Mutating a minibinder against a streptococcal MurR/RpiR family regulator

The target is a MurR/RpiR family transcriptional regulator from Streptococcus, possibly a single domain of it.

Target sequence: MNLLTLIQQYQDKLSTTDWLIYEHLQTCPPESLSLSYLSREVHVSTTTVFRFCQKLGLSGFGELKALLKLTDQNQTVSRQVVQNSYHDIVSYIDRLSLDDLRSKIDNVDAIYLFAQSELELRLAKLFQRIFFPLGKPMFILPHQQALEATMSKMDNQVLFVISLDREKQLPWLLRQSDRMKKLTTIVFSETRQVPILADIRLLVPSVEANPKYPHVITPYVLAVEMLYLKLQLGKIE

Starting binder sequence: MTNKEIIEKFKEEMKEKGVTNVQLLSLVYNEDDDKIFIFLDKDNLDYMFVVIYFYANGEDQIMTYKVRIR

The predicted pose of the binder on its target:
């Protein structure tokens, strides 16, 4: 168990101040960390730090410090996880047959991208930027209301559903079989258990969060970049 | 490592494998400080090379993959 896991587990109980404490912990070596130092750096009382620990199910600062020391000692395992994520993505994209995807994209006038979480929206903007030379307009639908307002305009077009946040429920409209038959749906996800009918599923290997890299997006960026390059440079003449 | 150092190390590795004519297609650099370089093999257009750099545990890590385009 590491600090990131506890933060994710108890995130509904965390205040804005608790998140500031967490952010500072990401930059502190465990050996130099003290209660007074953390209290001063975040500008909170020592009682506030203690309450932060208790919200995470820790008995206090001593247990927090012990947890951080154990996580630091396992840094080699975290490196291996990062290496495996890159390897798995390269291997997946290398072996991926793109004929069907290319055909679906070539036959439409517009591409729509549905995304809900901050990570998913960052990837949607990345898709738009990287795929810009494709020559087809790409429209980001950043929430359910945008999807609903646009759905009738997507007939015979392509919808990319970016689903990387297991806790976000997809809109019921995407689960309607008859409606979804009127367009091509491509799902970019880590699991087949996304509850919509899809014409193409891009099952990207799972990318595990790493305490050293709390915003690990680069493996997904690699996947999108490689996908684009294979689509553009891999055309059979 | 700098972008220049990573590229030179990659080119030295490729020279030993008989690959001397590569073109940088993409450089991805973001908030993770990881770097991704993608090179086209100009003498064999069926392939590209994916070079991934990251720093961990006091060491630079470079991974190189040969990937099919066609």
């Amino acid at each position: 168990m590491n600090l990131l896991t506890l933060i994710q587990q108890y995130q509904d109980k965390l205040s804005t101040t608790d998140w500031l404490i967490y952010e500072h912990l990401q930059t502190c070596p465990p050996e130099s960390l003290s209660l007074s130092y953390l209290s001063r750096e975040v500008h909170v009382s020592t009682t506030t730090v203690f309450r932060f620990c208790q919200k995470l199910g820790l008995s206090g600062f001593g247990e927090l410090k012990a947890l951080l020391k154990l996580t630091d000692q396992n840094q080699t395992v975290s490196r291996q996880v990062v290496q495996n994520s890159y390897h798995d993505i390269v291997s997946y994209i290398d072996r991926l047959s793109l004929d069907d995807l290319r055909s679906k994209i070539d036959n439409v006038d517009a591409i729509y991208l549905f995304a809900q979480s901050e990570l998913e929206l960052r990837l949607a903007k990345l898709f738009q930027r990287i795929f810009f030379p494709l020559g087809k307009p790409m429209f980001i639908l950043p929430h359910q209301q945008a999807l609903e307002a646009t759905m009738s305009k997507m007939d015979n077009q392509v919808l990319f559903v970016i689903s990387l946040d297991r806790e976000k429920q997809l809109p019921w409209l995407l689960r309607q079989s008859d409606r979804m038959k009127k367009l091509t749906t491509i799902v970019f996800s880590e699991t087949r258990q996304v509850p919509i009918l899809a014409d193409i599923r891009l099952l990207v290997p799972s990318v595990e969060a790493n305490p050293k890299y709390p915003h690990v997006i680069t493996p997904y960026v690699l996947a999108v970049e490689m996908l684009y390059l294979k689509l553009q440079l891999g055309k059979i003449e | 490592m700098t972008n220049k150092e990573i590229i030179e190390k990659f080119k030295e590795e490729m020279k030993e494998k008989g690959v001397t004519n590569v073109q940088l297609l993409s450089l991805v650099y973001n908030e993770d400080d990881d770097k991704i370089f993608i090179f086209l093999d100009k003498d064999n257009l069926d392939y590209m090379f994916v070079v991934i750099y990251f720093y961990a545990n006091g060491e630079d890590q470079i991974m190189t993959y040969k990937v099919r385009i066609r």

All structures and binding effects described here are predicted by computation, and none has been measured.

1. Q: What does I69A, in the binder's tail, do?
A: Predicted binding is unchanged, and the parent sequence stays. Alanine still rests against target Leu233, as isoleucine does, so the extra carbons seem dispensable.

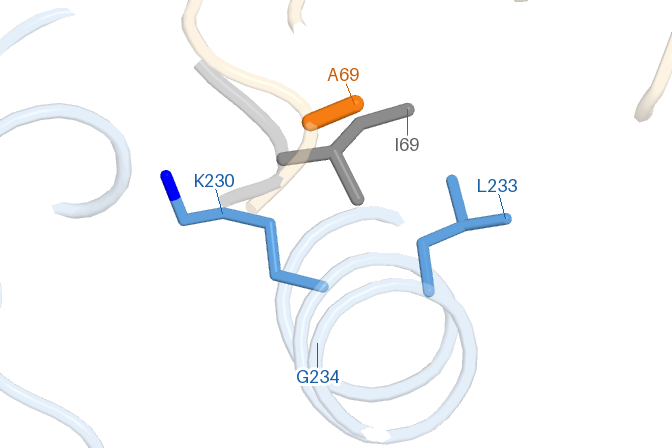
I69A near target Lys230, Leu233 and Gly234, with the old side chain gray, the new one orange and target residues blue. Only one of the repeated predictions is pictured each time, with dashes for its possible hydrogen bonds; only those that persist from model to model count as bonds in the text.

2. Q: How does I52V/N57D, in strand 3 and the following loop, fare?
A: The pair is predicted to be harmless, but is not adopted. Valine keeps isoleucine's contact with target Tyr86. Asp57 gives up asparagine's contact with target Gln75 and forms a salt bridge with target Arg79. Such charge pairs may earn little when they compete with water.

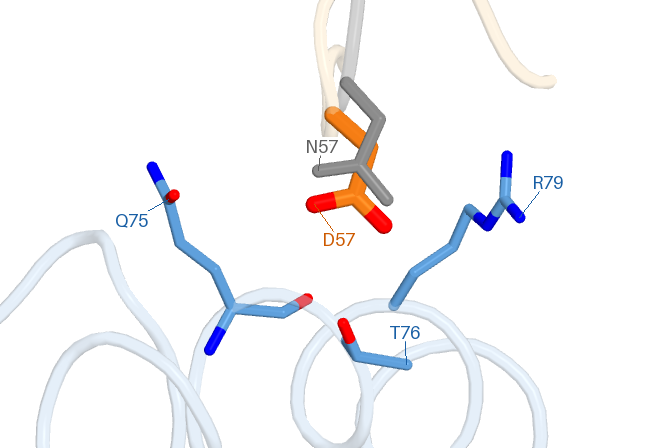
N57D with target Gln75, Thr76 and Arg79.

3. Q: What follows from D34F/A56D, in strands 2 and 3?
A: The design ties with the parent sequence in silico and is set aside. Phe34 replaces aspartate's hydrogen bond to target Tyr86 with nonpolar contact. Asp56 adds salt bridges to target Arg79 and Lys212 and a hydrogen bond to target Tyr213, while binder Asn30 loses its bond to target Thr218. Gains and losses may cancel.

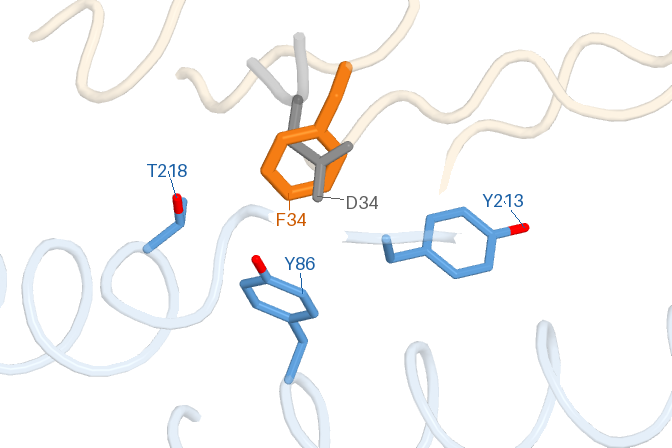
D34F with target Tyr86, Tyr213 and Thr218.

4. Q: What is the effect of I52Y, in strand 3?
A: It is predicted to be very harmful and is dropped. Isoleucine lies against target Tyr86, but with tyrosine the complex cannot be modelled reliably. There are no new contacts to interpret, though a ring may be too bulky for a site that accepts isoleucine and valine.

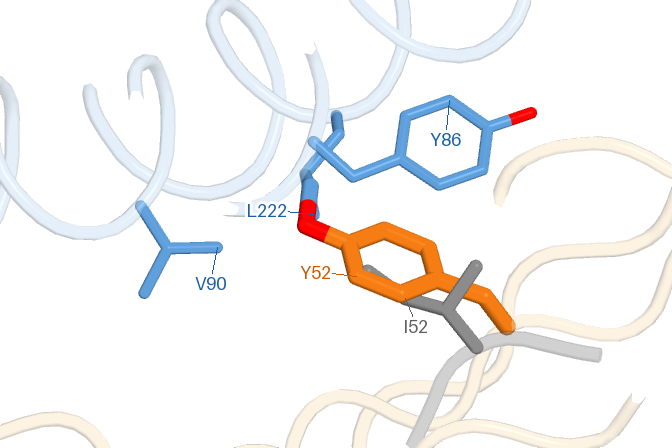
I52Y with target Tyr86, Val90 and Leu222.

5. Q: How does N57Y/I69Y, in a loop and the tail, compare?
A: It is far inferior by the score, so the parent sequence stands. Tyr57 adds a hydrogen bond to target Ser78, and Tyr69 reaches target Lys230 as well as Leu233. However, binder Leu25 and Val28 lose their hydrophobic contacts with target Leu229 and Val221. The rings may shift the binder's sheet, though neither can be blamed individually.

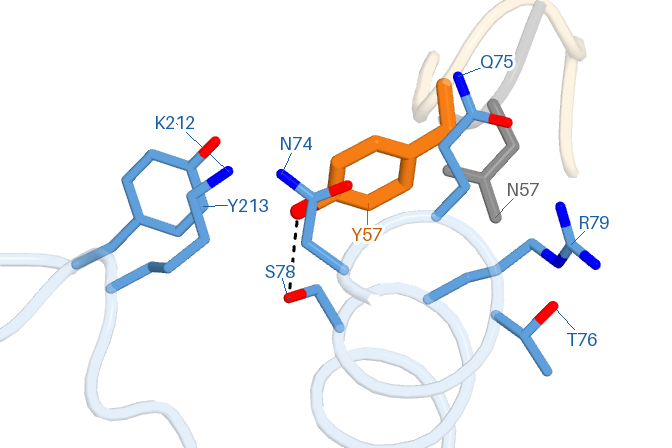
N57Y among target residues including Gln75, Ser78 and Arg79.

6. Q: What happens with Y55I/E59Q, in strands 3 and 4?
A: Predicted binding is reduced, and the pair is discarded. Tyr55 only grazes target Tyr213, whereas Glu59 forms a salt bridge with target Arg79. Neither replacement holds a lasting contact. Losing the charge is a plausible cause, but the mutations are not tested separately.

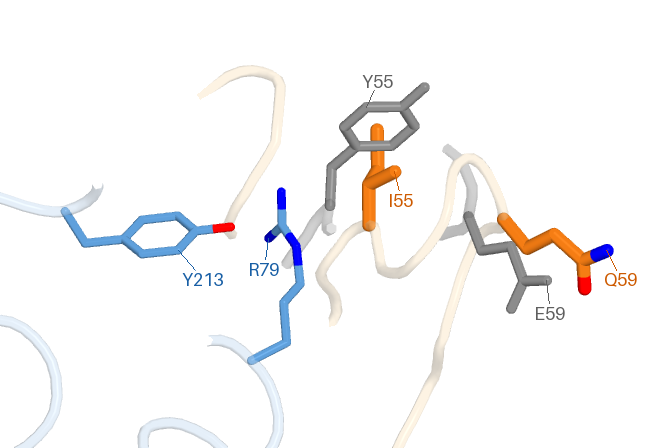
Y55I/E59Q with target Arg79 and Tyr213.

7. Q: What does D32K, a charge reversal in the loop between strands 1 and 2, do?
A: It is predicted to be harmless, with no gain, and is not kept. Aspartate's hydrogen bond to target Thr218 disappears, and lysine merely brushes target Tyr213. Neither that bond nor the negative charge appears essential.

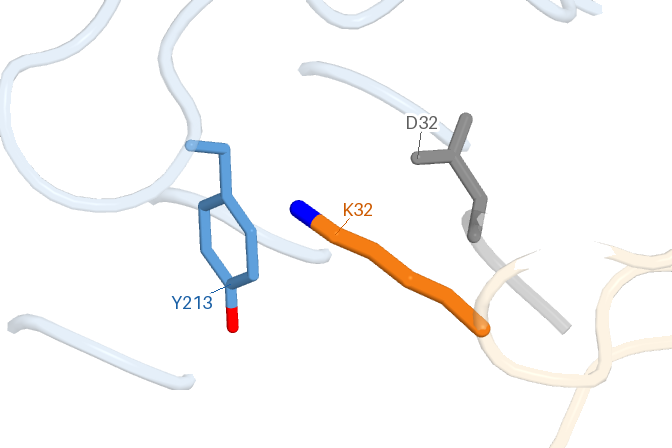
D32K near target Tyr213, with the old binder overlaid on the new pose.

8. Q: How does I69R, in the tail, perform?
A: It underperforms in silico and is dropped. Arginine keeps the contact with target Leu233 and adds a hydrogen bond to its backbone, but binder Met48 and Arg70 lose touch with target Met226 and Gly234. Those losses also accompany the harmless I69A, so they do not explain the result. A long, charged side chain may simply suit this spot poorly.

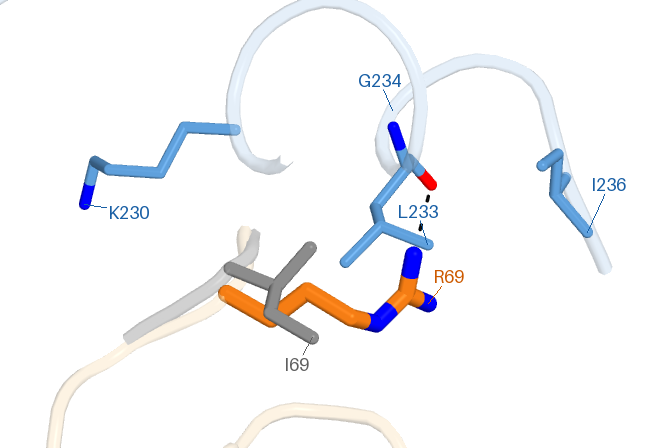
I69R with target Lys230, Leu233, Gly234 and Ile236.

9. Q: What comes of D32Y, in the loop after strand 1?
A: Predicted binding is improved, and this design becomes the parent sequence. Tyrosine abandons aspartate's bond to target Thr218 and lies against target Arg79 and Tyr213. Binder Asp34 gains a salt bridge with that arginine, and binder Ile36 and Phe54 meet target Tyr86. A broad ring suits arginine and aromatic neighbours, and may provide a seat that aspartate and lysine cannot.

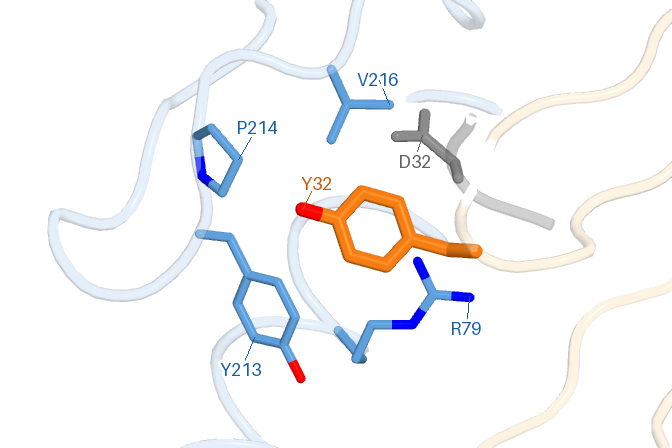
D32Y with target Arg79, Tyr213, Pro214 and Val216, the old binder overlaid on the new pose.

10. Q: How does Y32D/F54V, in that loop and strand 3, fare?
A: The pair is predicted to be harmful, so Tyr32 and Phe54 stay. Asp32 returns to target Thr218, and binder Asp34 loses its salt bridge with target Arg79. Val54 retains target Tyr86 but, unlike phenylalanine, misses Arg79 and Gln83. Undoing round 9 could account for the decline, leaving valine's share unknown.

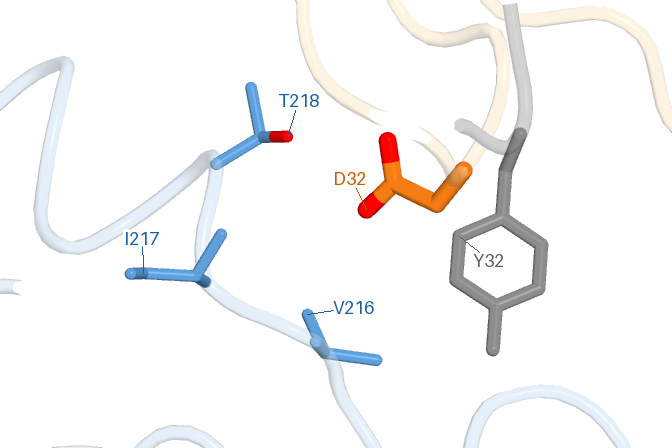
Y32D with target Val216, Ile217 and Thr218, the old binder overlaid on the new pose.

11. Q: What does F54T, in strand 3, do?
A: Predicted binding is unchanged, and the parent sequence is retained. Threonine lets go of target Arg79, still touches Gln83 and Tyr86, and hydrogen bonds to Gln83, while binder Gln61 loses its own bond to that residue. A ring seems unnecessary at this partly polar site.

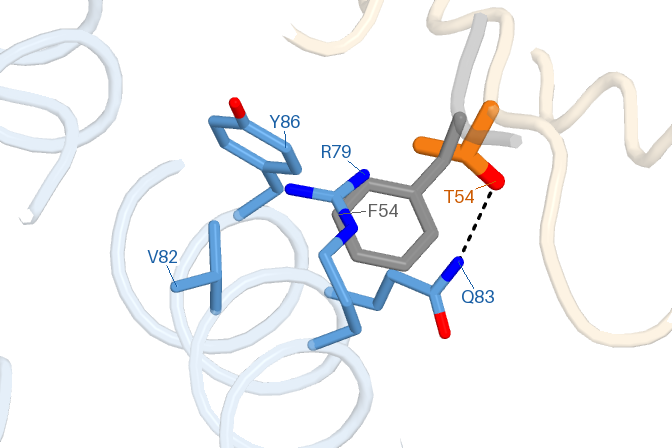
F54T with target Arg79, Val82, Gln83 and Tyr86.

12. Q: What is the result of I36S, in strand 2?
A: It is inferior by the score and is not carried forward. Isoleucine nestles against target Tyr86 and Leu222, whereas serine scarcely reaches Leu222. Binder Tyr32 and Asp34 also lose their hold on target Arg79. A small polar group probably leaves this hydrophobic patch poorly covered.

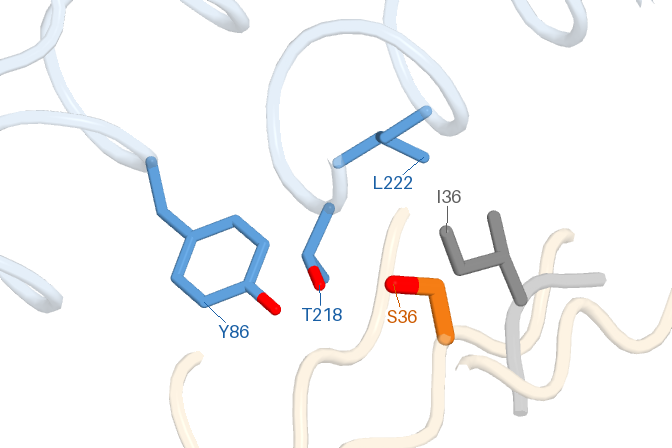
I36S with target Tyr86, Thr218 and Leu222.

13. Q: How does F54L/I69V, in strand 3 and the tail, compare?
A: It outperforms the parent sequence in silico and replaces it. Leu54 keeps target Gln83 but releases Arg79 and Tyr86, and binder Met63 now touches that tyrosine. Val69 meets target Leu233 just as isoleucine does. Slimmer hydrophobic residues may let the sheet settle better, but the contacts give no clear reason, and neither mutation can be credited alone.

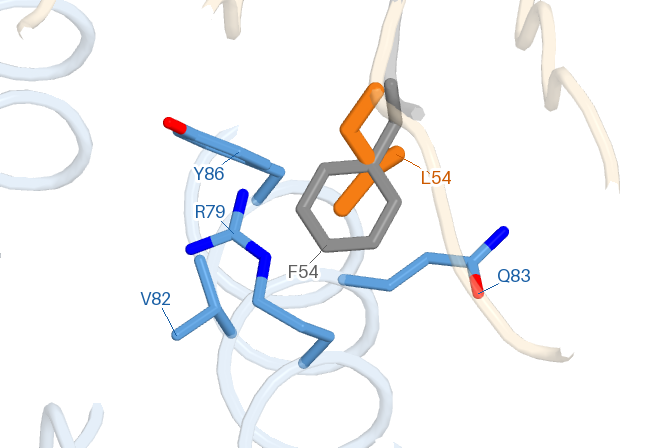
F54L with target Arg79, Val82, Gln83 and Tyr86.

14. Q: What follows from L40E/R68H, in strands 2 and 4?
A: The pair is predicted to be harmless, yet brings no advance and is left out. Glu40, like leucine, only skims target Leu233. His68 preserves arginine's backbone hydrogen bond to target Asp94 and adds bonds to Asp94 and Lys230. A backbone bond needs no particular side chain, which may explain the tolerance.

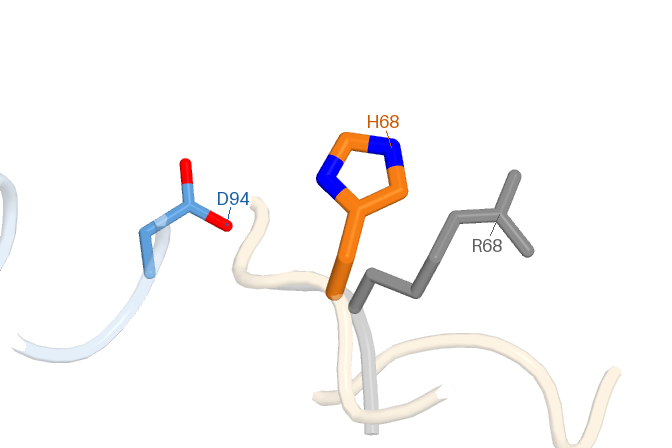
R68H with target Asp94.

15. Q: What does V50F, in strand 3, do?
A: Predicted binding is greatly reduced, and valine stays. Phenylalanine extends valine's contact with target Met226 to Leu222 and Leu229. Meanwhile, binder Leu25 loses target Leu229, and binder Ser26 and Val28 lose target Glu225. The ring probably acts as a wedge, lifting strand 1 from the target helix.

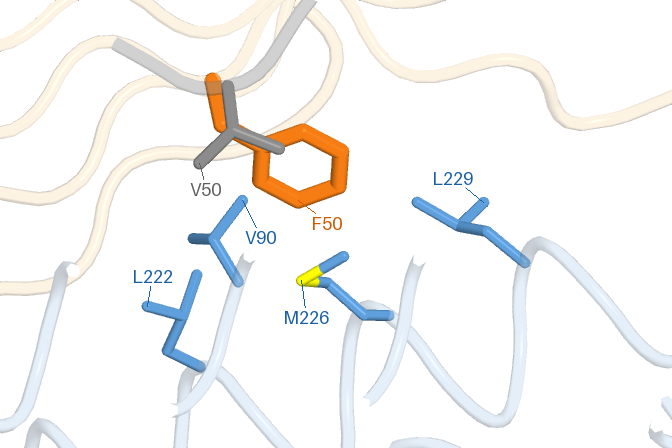
V50F with target Val90, Leu222, Met226 and Leu229.

The best design comes from round 13 and carries D32Y/F54L/I69V. It is far superior to the start by the score, and its interface is predicted with confidence.

Final binder sequence: MTNKEIIEKFKEEMKEKGVTNVQLLSLVYNEYDDKIFIFLDKDNLDYMFVVIYLYANGEDQIMTYKVRVR

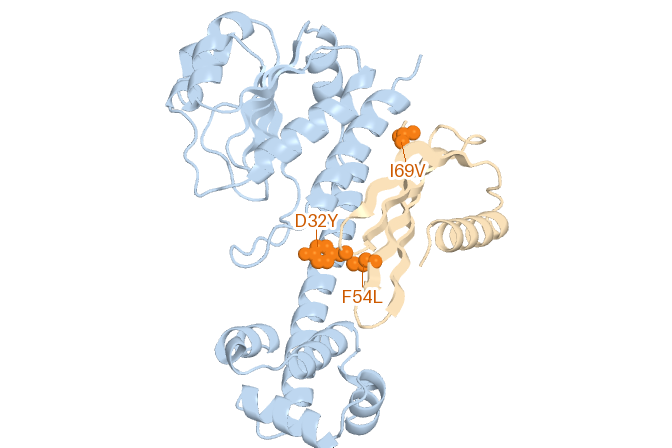
The final complex, with the target pale blue, the binder pale orange and the mutated side chains as orange spheres.

What does this target want? The predictions favor a sheet that covers its helices with moderately sized hydrophobic side chains. Binder Ile36 and Ile52 meet target Tyr86, with Ile36 also on Leu222, while binder Leu25, Val28, Ile38, Met48 and Val50 cover target Val221, Met226 and Leu229.

Around this core, the predictions favor tyrosine at binder position 32, against target Arg79 and Val216, with binder Asp34 pairing with the arginine. Leucine at 54 and valine at 69 are favored as a pair. Binder Ser26, Asn30, Tyr65 and the backbone of residue 68 supply modelled hydrogen bonds to target Glu225, Thr218, His87 and Asp94, respectively.

The predictions argue against rings at binder positions 50 and 52, serine at 36, arginine at 69, and the combinations N57Y/I69Y and Y55I/E59Q. Extra contacts from one side chain are not favored when they cost the neighbouring strands their fit.